Reshaping a small binder against a bacterial globin

The target is a globin from Bacillales, one of a family of proteins known for holding heme. Its binding site combines a largely hydrophobic patch of helix surface with neighboring loops, one near the N-terminus. The starting design is a helical minibinder of 74 residues. All structures and binding outcomes here come from computation, and none has been measured.

Target sequence: MLQPFAPDQTPYELIGGAETVQRLVNAFYKRVGQHPDLKPIFPEDLTPVARRQYKFLTQFFGGPPLYSQEYGPPMLRARHMPFPITPKRARAWLSCMSEALEEAGIEEPIRGFLFERLTMTAHHMINTPDDEEAAPRKSIDPGRE

Starting binder: ERIPSFEEIAEKNPNLVLLFRLAAFFFKQSGPKSDEAIKKFAESIKKFAKKMTKDPELLNSFYRFLLSFFRSRQ

The predicted pose of the binder on its target:
Amino acid sequence: MLQPFAPDQTPYELIGGAETVQRLVNAFYKRVGQHPDLKPIFPEDLTPVARRQYKFLTQFFGGPPLYSQEYGPPMLRARHMPFPITPKRARAWLSCMSEALEEAGIEEPIRGFLFERLTMTAHHMINTPDDEEAAPRKSIDPGRE
Amino acid sequence: ERIPSFEEIAEKNPNLVLLFRLAAFFFKQSGPKSDEAIKKFAESIKKFAKKMTKDPELLNSFYRFLLSFFRSRQ
Repeated sequence: MLQPFAPDQTPYELIGGAETVQRLVNAFYKRVGQHPDLKPIFPEDLTPVARRQYKFLTQFFGGPPLYSQEYGPPMLRARHMPFPITPKRARAWLSCMSEALEEAGIEEPIRGFLFERLTMTAHHMINTPDDEEAAPRKSIDPGRE
Repeated sequence: ERIPSFEEIAEKNPNLVLLFRLAAFFFKQSGPKSDEAIKKFAESIKKFAKKMTKDPELLNSFYRFLLSFFRSRQ
């Protein structure tokens, strides 16, 4: 007999909800602000991106749909990103995320599984090969919206 | 051959229960899937399960359980 195991908990609930996601975001952006491959492509003030990431990760783990309520579907938002996303930057992003997941107190096996799901997401966002990343890129034009 | 029950898998390795719960959540989010996509998803979960047990019979049983469960949810 295959007993239907209907999960009544989301990953969000399993890791500790809003408090854990906030710790994760804080630990993540502490590292982004110091990472040589990421710091140059992120704003000086990380507060707005950290708030957006909090909403994204909350929703990604199955919590309240905070991201979609404010920004619309994540796929549409990703297609309008102004920054080149290279394999090197994706690896840096994932390195920061891996350490942040541990610092946030998310335990195995949940930590490794969530990291694997986030790895797939980061790789889907790659839009530029590494050799083009070596060419200079200019900062975001502040007059564009 | 025989598809093991969830209880049999849980008795042998409770961490596979948790892995199944996580996998079921992410499977549910992606909508309808072809049988090929189901196989690929189940294979990725089995690959992760190899970090939790070296028992090849248990891994194969878990994979068959996953396939049966995900196919029944289409």

The binder's second helix makes most of the contacts, running past the target's Phe5, Pro11, Phe60 and Phe113, while its third helix rests on the stretch from Pro109 to Phe113. Each mutant carries one or more swaps in the binder and is compared with the template, meaning the best design so far.

F26L shrinks the binder's Phe26, which nestles among the target's Pro11, Phe60, Phe113, Leu114 and Arg117. Built from the template, this mutant is predicted to be a far weaker binder. It has no reliable placement on the target. Leucine is just as greasy, but probably cannot fill the space a flat ring occupies.

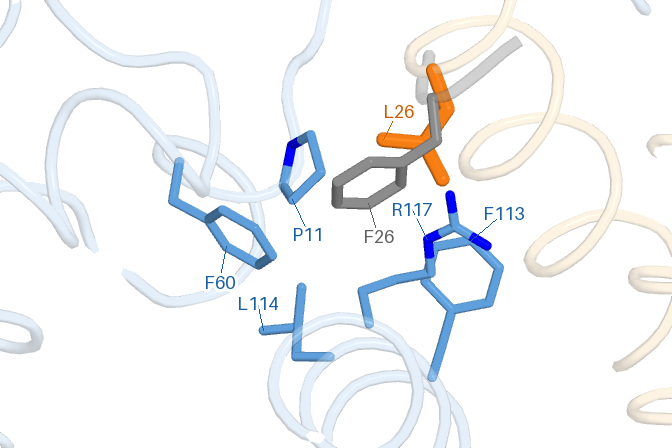
F26L by the target's Pro11, Phe60 and Phe113, with the old side chain gray, the new one orange and target residues blue. Only one of the repeated predictions is pictured each time, with dashes for its possible hydrogen bonds; the discussion ignores those that don't recur across predictions.

L19V and L22N come together. The binder's Leu19 touches the target's Phe113, and Leu22 lies against Pro11, Ile110 and Phe113. Following these swaps, the modelled complex is much less stable, and its arrangement is uncertain. A shorter side chain at 19 or a polar amide at 22 could each spoil the hydrophobic packing.

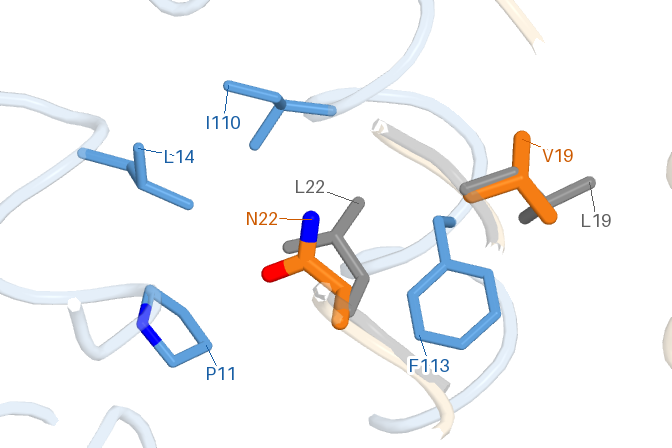
L19V and L22N, laid onto the earlier pose, near the target's Pro11, Ile110 and Phe113.

F25L replaces the binder ring that lies across the target's Thr10, Pro11, Phe61 and Gly62. In this binder, it severely impairs predicted binding, leaving no convincing pose. A branched side chain may sit poorly on a surface that accommodates a flat one.

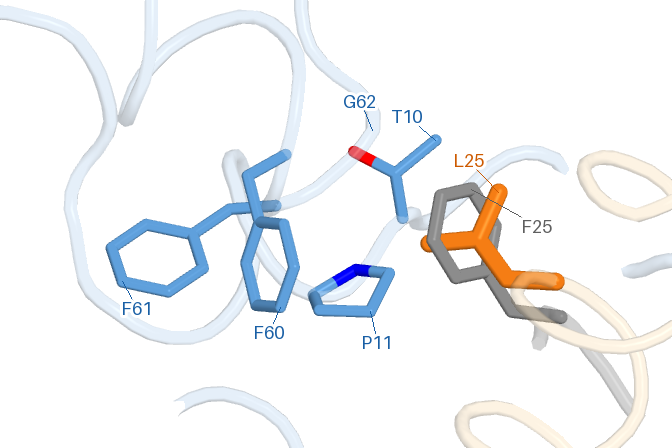
F25L beside the target's Thr10, Pro11, Phe61 and Gly62.

F25H puts histidine in place of that same ring. The mutant is predicted to be the stronger binder and becomes the template. His25 keeps the contacts with the target's Pro11 and Phe61 and hydrogen bonds to the backbone of Phe60. The binder's Gln29 also bonds to that backbone, and Leu18 reaches the target's Leu14. Histidine likely works because it stays flat while offering a polar partner to exposed backbone.

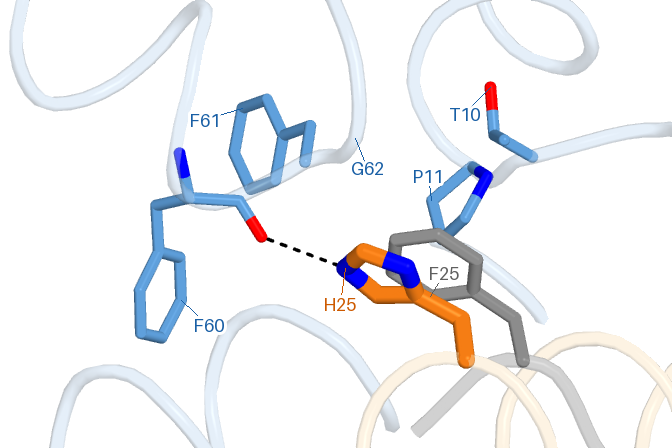
F25H beside the target's Pro11, Phe60 and Phe61.

F41L alters a residue in the binder's third helix that only grazes the target's Arg117. Afterward the computed complex is less stable. Leu41 still grazes Arg117, but the binder's Leu19 shifts from the target's Phe113 to Pro109, while its Ser44 and Lys47 gain a hydrogen bond and a salt bridge to Glu116. The ring may have been bracing the binder's helices, and the new polar contacts apparently do not compensate.

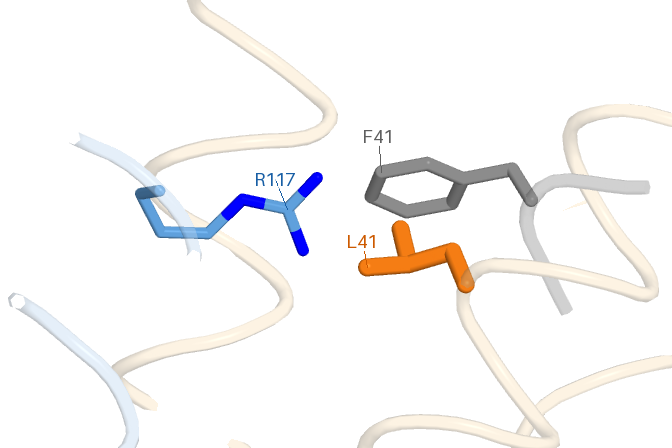
F41L near the target's Arg117.

A23L enlarges the binder's Ala23, which just brushes the target's Phe113. The swap is predicted to impair binding badly, and no dependable pose emerges. There may simply be too little room here for leucine.

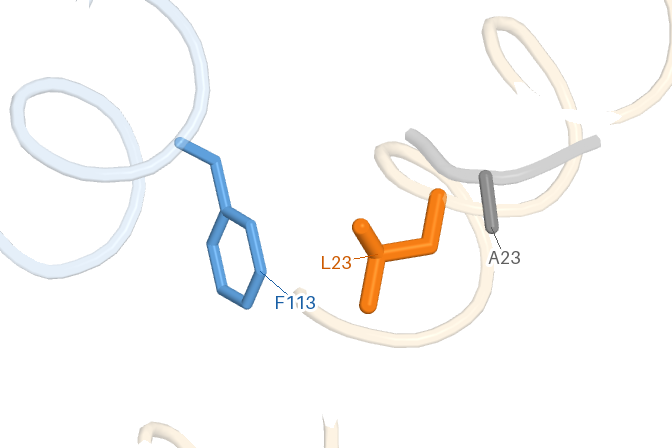
A23L next to the target's Phe113.

E7A removes a charge from the binder's first helix, where Glu7 makes only glancing contact with the target's Phe5. This mutant is expected to bind far more weakly than the template, with no clear docking position. So faint a contact does not explain the loss.

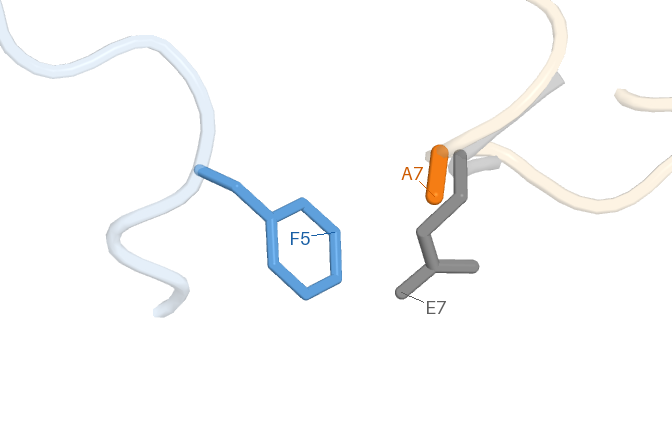
E7A, laid onto the earlier pose, near the target's Phe5.

P14I and R21L both change the binder's second helix. Pro14 has no lasting contact with the target, while Arg21 hydrogen bonds to the target's Gln9. With the pair in place, the predicted complex is much less stable and poorly defined. Leucine cannot make that bond, though losing the proline could also disturb the start of the helix.

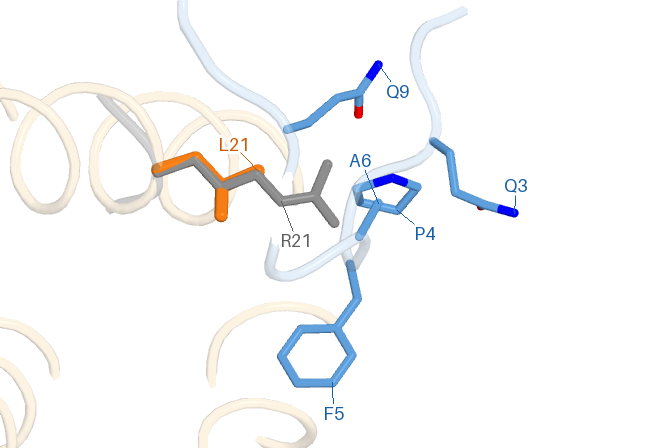
R21L, laid onto the earlier pose, near the target's Phe5 and Gln9.

Q29H replaces the binder's Gln29, which hydrogen bonds to the backbone of the target's Gln59 and Phe60. It impairs modelled binding. His29 holds no steady contact, which suggests that a stiff ring cannot reach the backbone the way glutamine's flexible amide does.

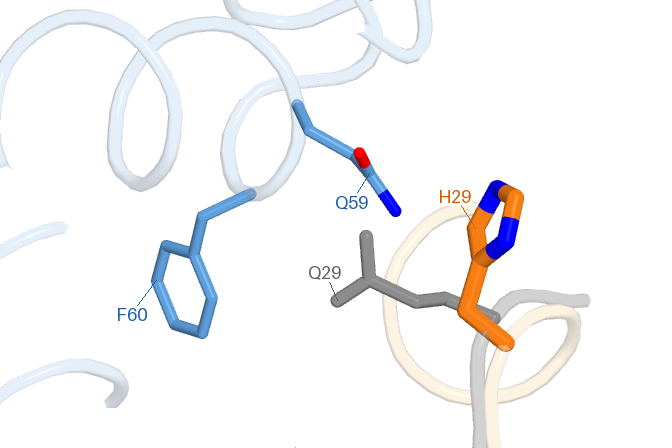
Q29H beside the target's Gln59 and Phe60.

R21W exchanges the binder's Arg21, partner of the target's Gln9, for tryptophan. The mutant is computed to be a far weaker binder, and its position is unresolved. A bulky, uncharged ring seems a poor match for this partly polar loop.

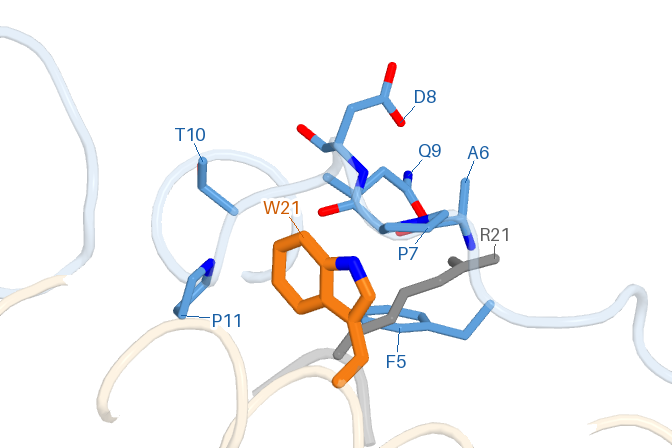
R21W along the target's loop from Phe5 to Pro11.

L22E places an acid where the binder's Leu22 meets the target's Pro11, Ile110 and Phe113. The complex is then predicted to be much less stable, with no trustworthy pose. Burying a charge among these nonpolar residues is probably costly.

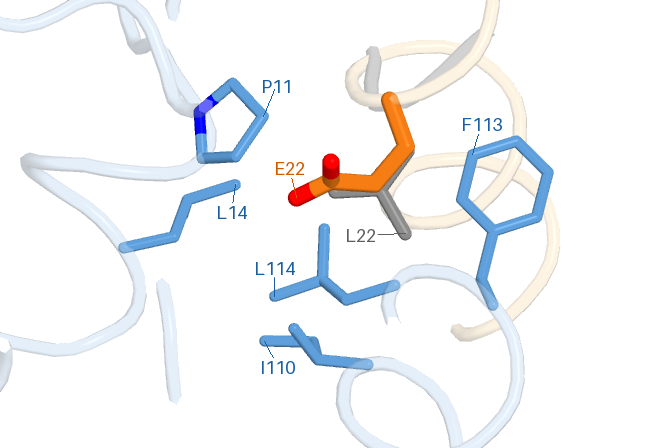
L22E, laid onto the earlier pose, near the target's Pro11, Ile110 and Phe113.

V17I and R21V change the binder's Val17, which touches the target's Pro4, and Arg21, which bonds to Gln9. Together they sharply impair predicted binding, and the binder finds no definite seat. Valine lacks arginine's reach and polar tip, but the larger residue at 17 may share the blame.

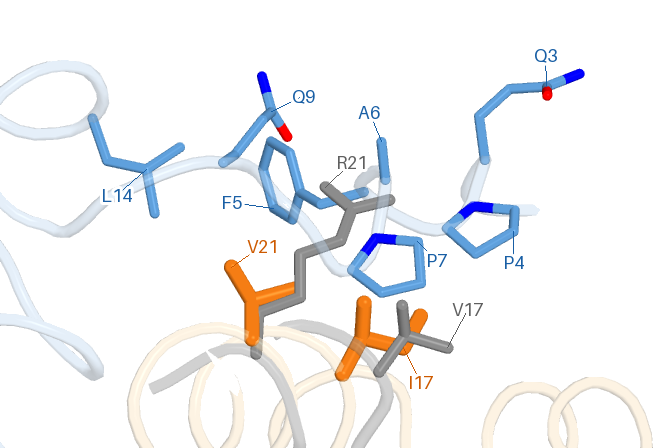
V17I and R21V near the target's Pro4 and Gln9.

L22K puts a positive charge at the binder position facing the target's Pro11, Ile110 and Phe113. This mutant is expected to be far weaker than the template, and it cannot be placed with confidence. Since glutamate also fares badly, the patch appears to reject charge of either sign.

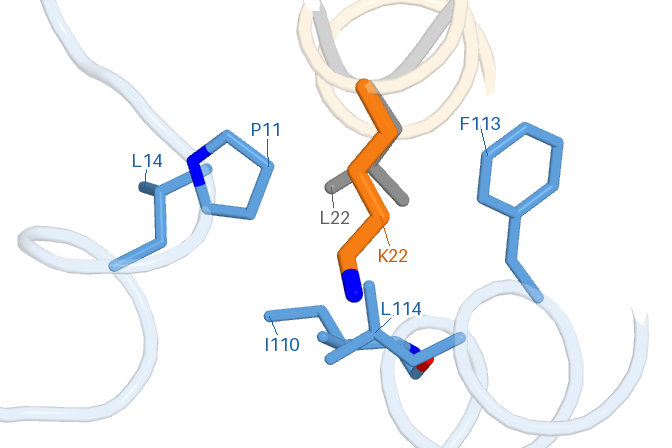
L22K, laid onto the earlier pose, near the target's Pro11, Ile110 and Phe113.

L22M and R73Q pair another replacement for Leu22, on that same target patch, with one for Arg73, which sits in the binder's fourth helix without steady target contact. Following both, the modelled complex is more stable, and this mutant becomes the template. Met22 keeps leucine's partners, Gln73 makes no lasting contact, and the binder's His25 adds a hydrogen bond to the backbone of the target's Gly62. Flexible, nonpolar methionine plausibly fits the patch better, although neither swap is tested alone.

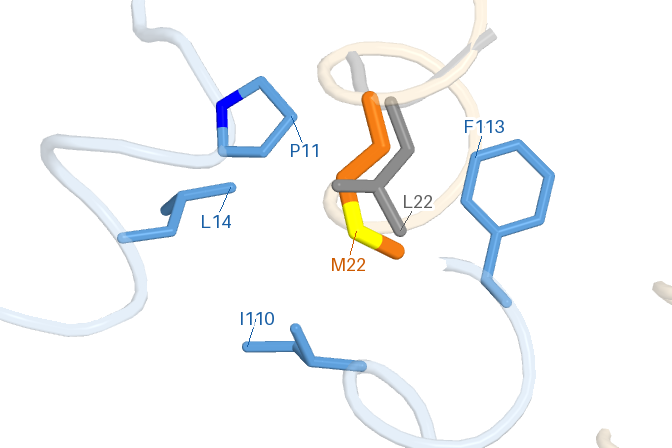
L22M among the target's Pro11, Leu14, Ile110 and Phe113.

R21Y and A23I enter a template whose Arg21 now lies against the target's Leu2, Ala6 and Pro7 and bonds to the backbone of Gln3 and Ala6. The binder's Ala23 still skims the target's Phe113. The swaps greatly impair computed binding and leave the pose in doubt. Either could be responsible, since each echoes an earlier loss: a ring at 21 and added bulk at 23.

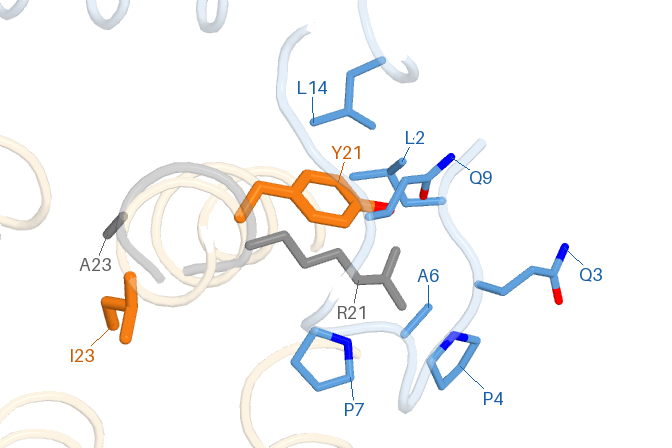
R21Y and A23I, laid onto the earlier pose, with the target's Leu2, Gln3, Ala6 and Pro7.

F26I returns to the binder's Phe26, enclosed by the target's Pro11, Phe60, Phe113, Leu114 and Arg117. The mutant is predicted to be a much weaker binder, without a credible pose. As with leucine, hydrophobicity alone seems no substitute for the ring's size and shape.

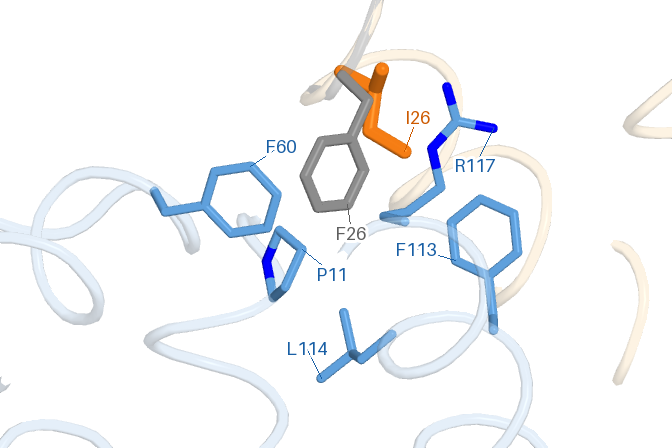
F26I, laid onto the earlier pose, near the target's Phe60, Phe113 and Arg117.

L18E and F48M affect two binder helices. Leu18 touches the target's Leu2, Leu14, Pro109 and Ile110, and Phe48 covers Gly112, Phe113 and Glu116. After these swaps, the computed complex is far less stable and has no settled geometry. The cause could be a charge in greasy surroundings, the loss of a broad ring, or both.

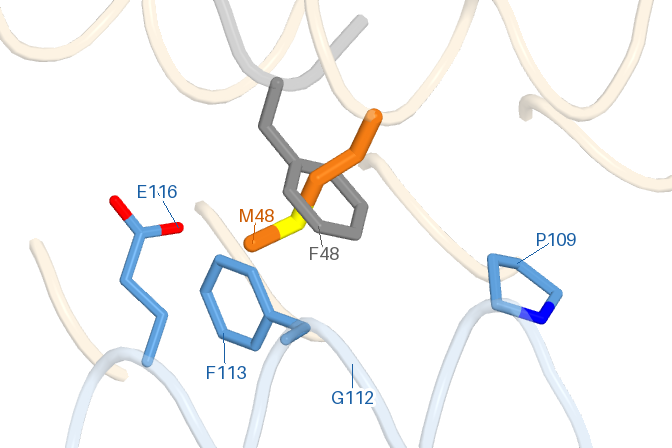
F48M near the target's Gly112, Phe113 and Glu116.

L18A and F26E trim the binder's Leu18, beside the target's Leu14 and Ile110, and put an acid in place of Phe26, beside Phe60 and Phe113. They are predicted to impair binding heavily, and no firm pose results. Both remove hydrophobic packing, and the target's nearby Arg117 evidently offers no rescue, though the two effects cannot be separated.

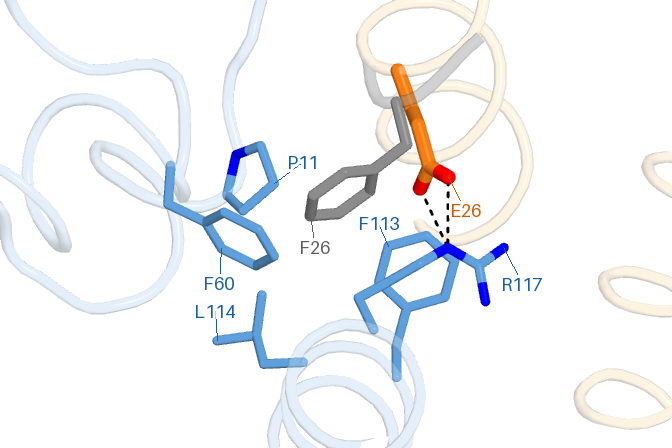
F26E among the target's Phe60, Phe113 and Arg117.

R21K changes the binder's Arg21, which contacts the target's Leu2, Gln3, Ala6 and Pro7, to lysine. Made from the template, this mutant is predicted to be the stronger binder and is carried forward. Lys21 rests on the target's Pro7, forms a salt bridge with Asp8 and hydrogen bonds to Gln9. The binder's Ala24 and Phe69 also meet Pro7. Lysine preserves the reach and charge that the other replacements at 21 lack, and its compact tip may suit Asp8 and Gln9 better than arginine's.

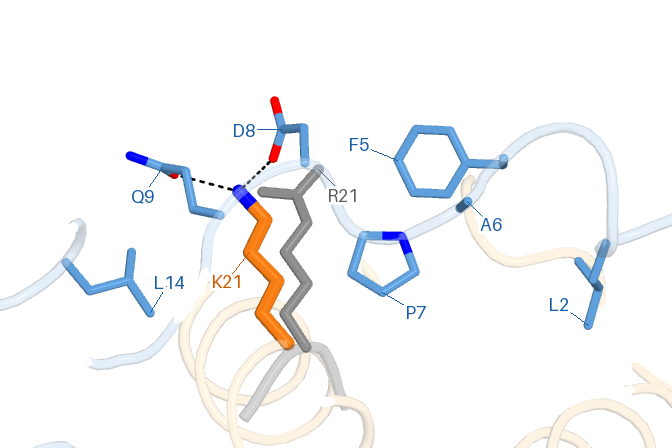
R21K beside the target's Pro7, Asp8 and Gln9.

That mutant is the best design overall, carrying R21K, L22M, F25H and R73Q. It is predicted to bind far better than the starting design, and its interface is modelled with confidence.

Final binder: ERIPSFEEIAEKNPNLVLLFKMAAHFFKQSGPKSDEAIKKFAESIKKFAKKMTKDPELLNSFYRFLLSFFRSQQ

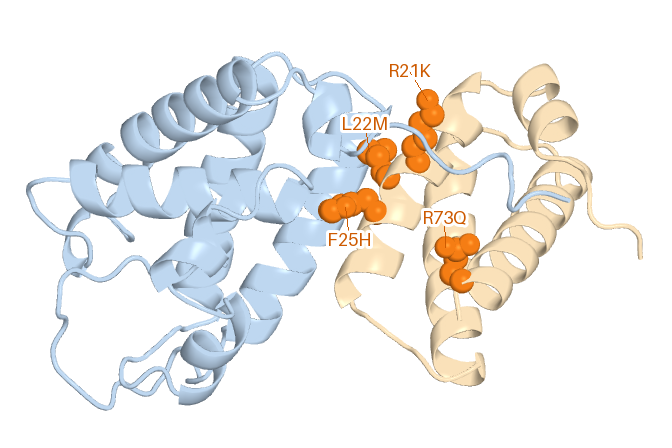
The final complex, with the target pale blue, the binder pale orange and the changed side chains as orange spheres.

The predictions favor a hydrophobic center on the binder's second helix. Phenylalanine at 26 fills the space by the target's Phe60 and Phe113, and a nonpolar residue at 22, methionine in the best design, covers Pro11 and Ile110. The binder's Leu19, Ile45 and Phe48 also surround the target's Phe113. Around this center, the models prefer polar groups with the right shape and reach: histidine at 25 and glutamine at 29 for the target's backbone from Gln59 to Gly62, and lysine at 21 for Asp8 and Gln9.

They disfavor charge at binder position 22, leucine at 25, smaller aliphatic residues at 26, bulk at 23 and uncharged replacements at 21, though some of that evidence comes from paired swaps. They also favor keeping the binder's Glu7 and Phe41, which matter more than their slight contact with the target would suggest.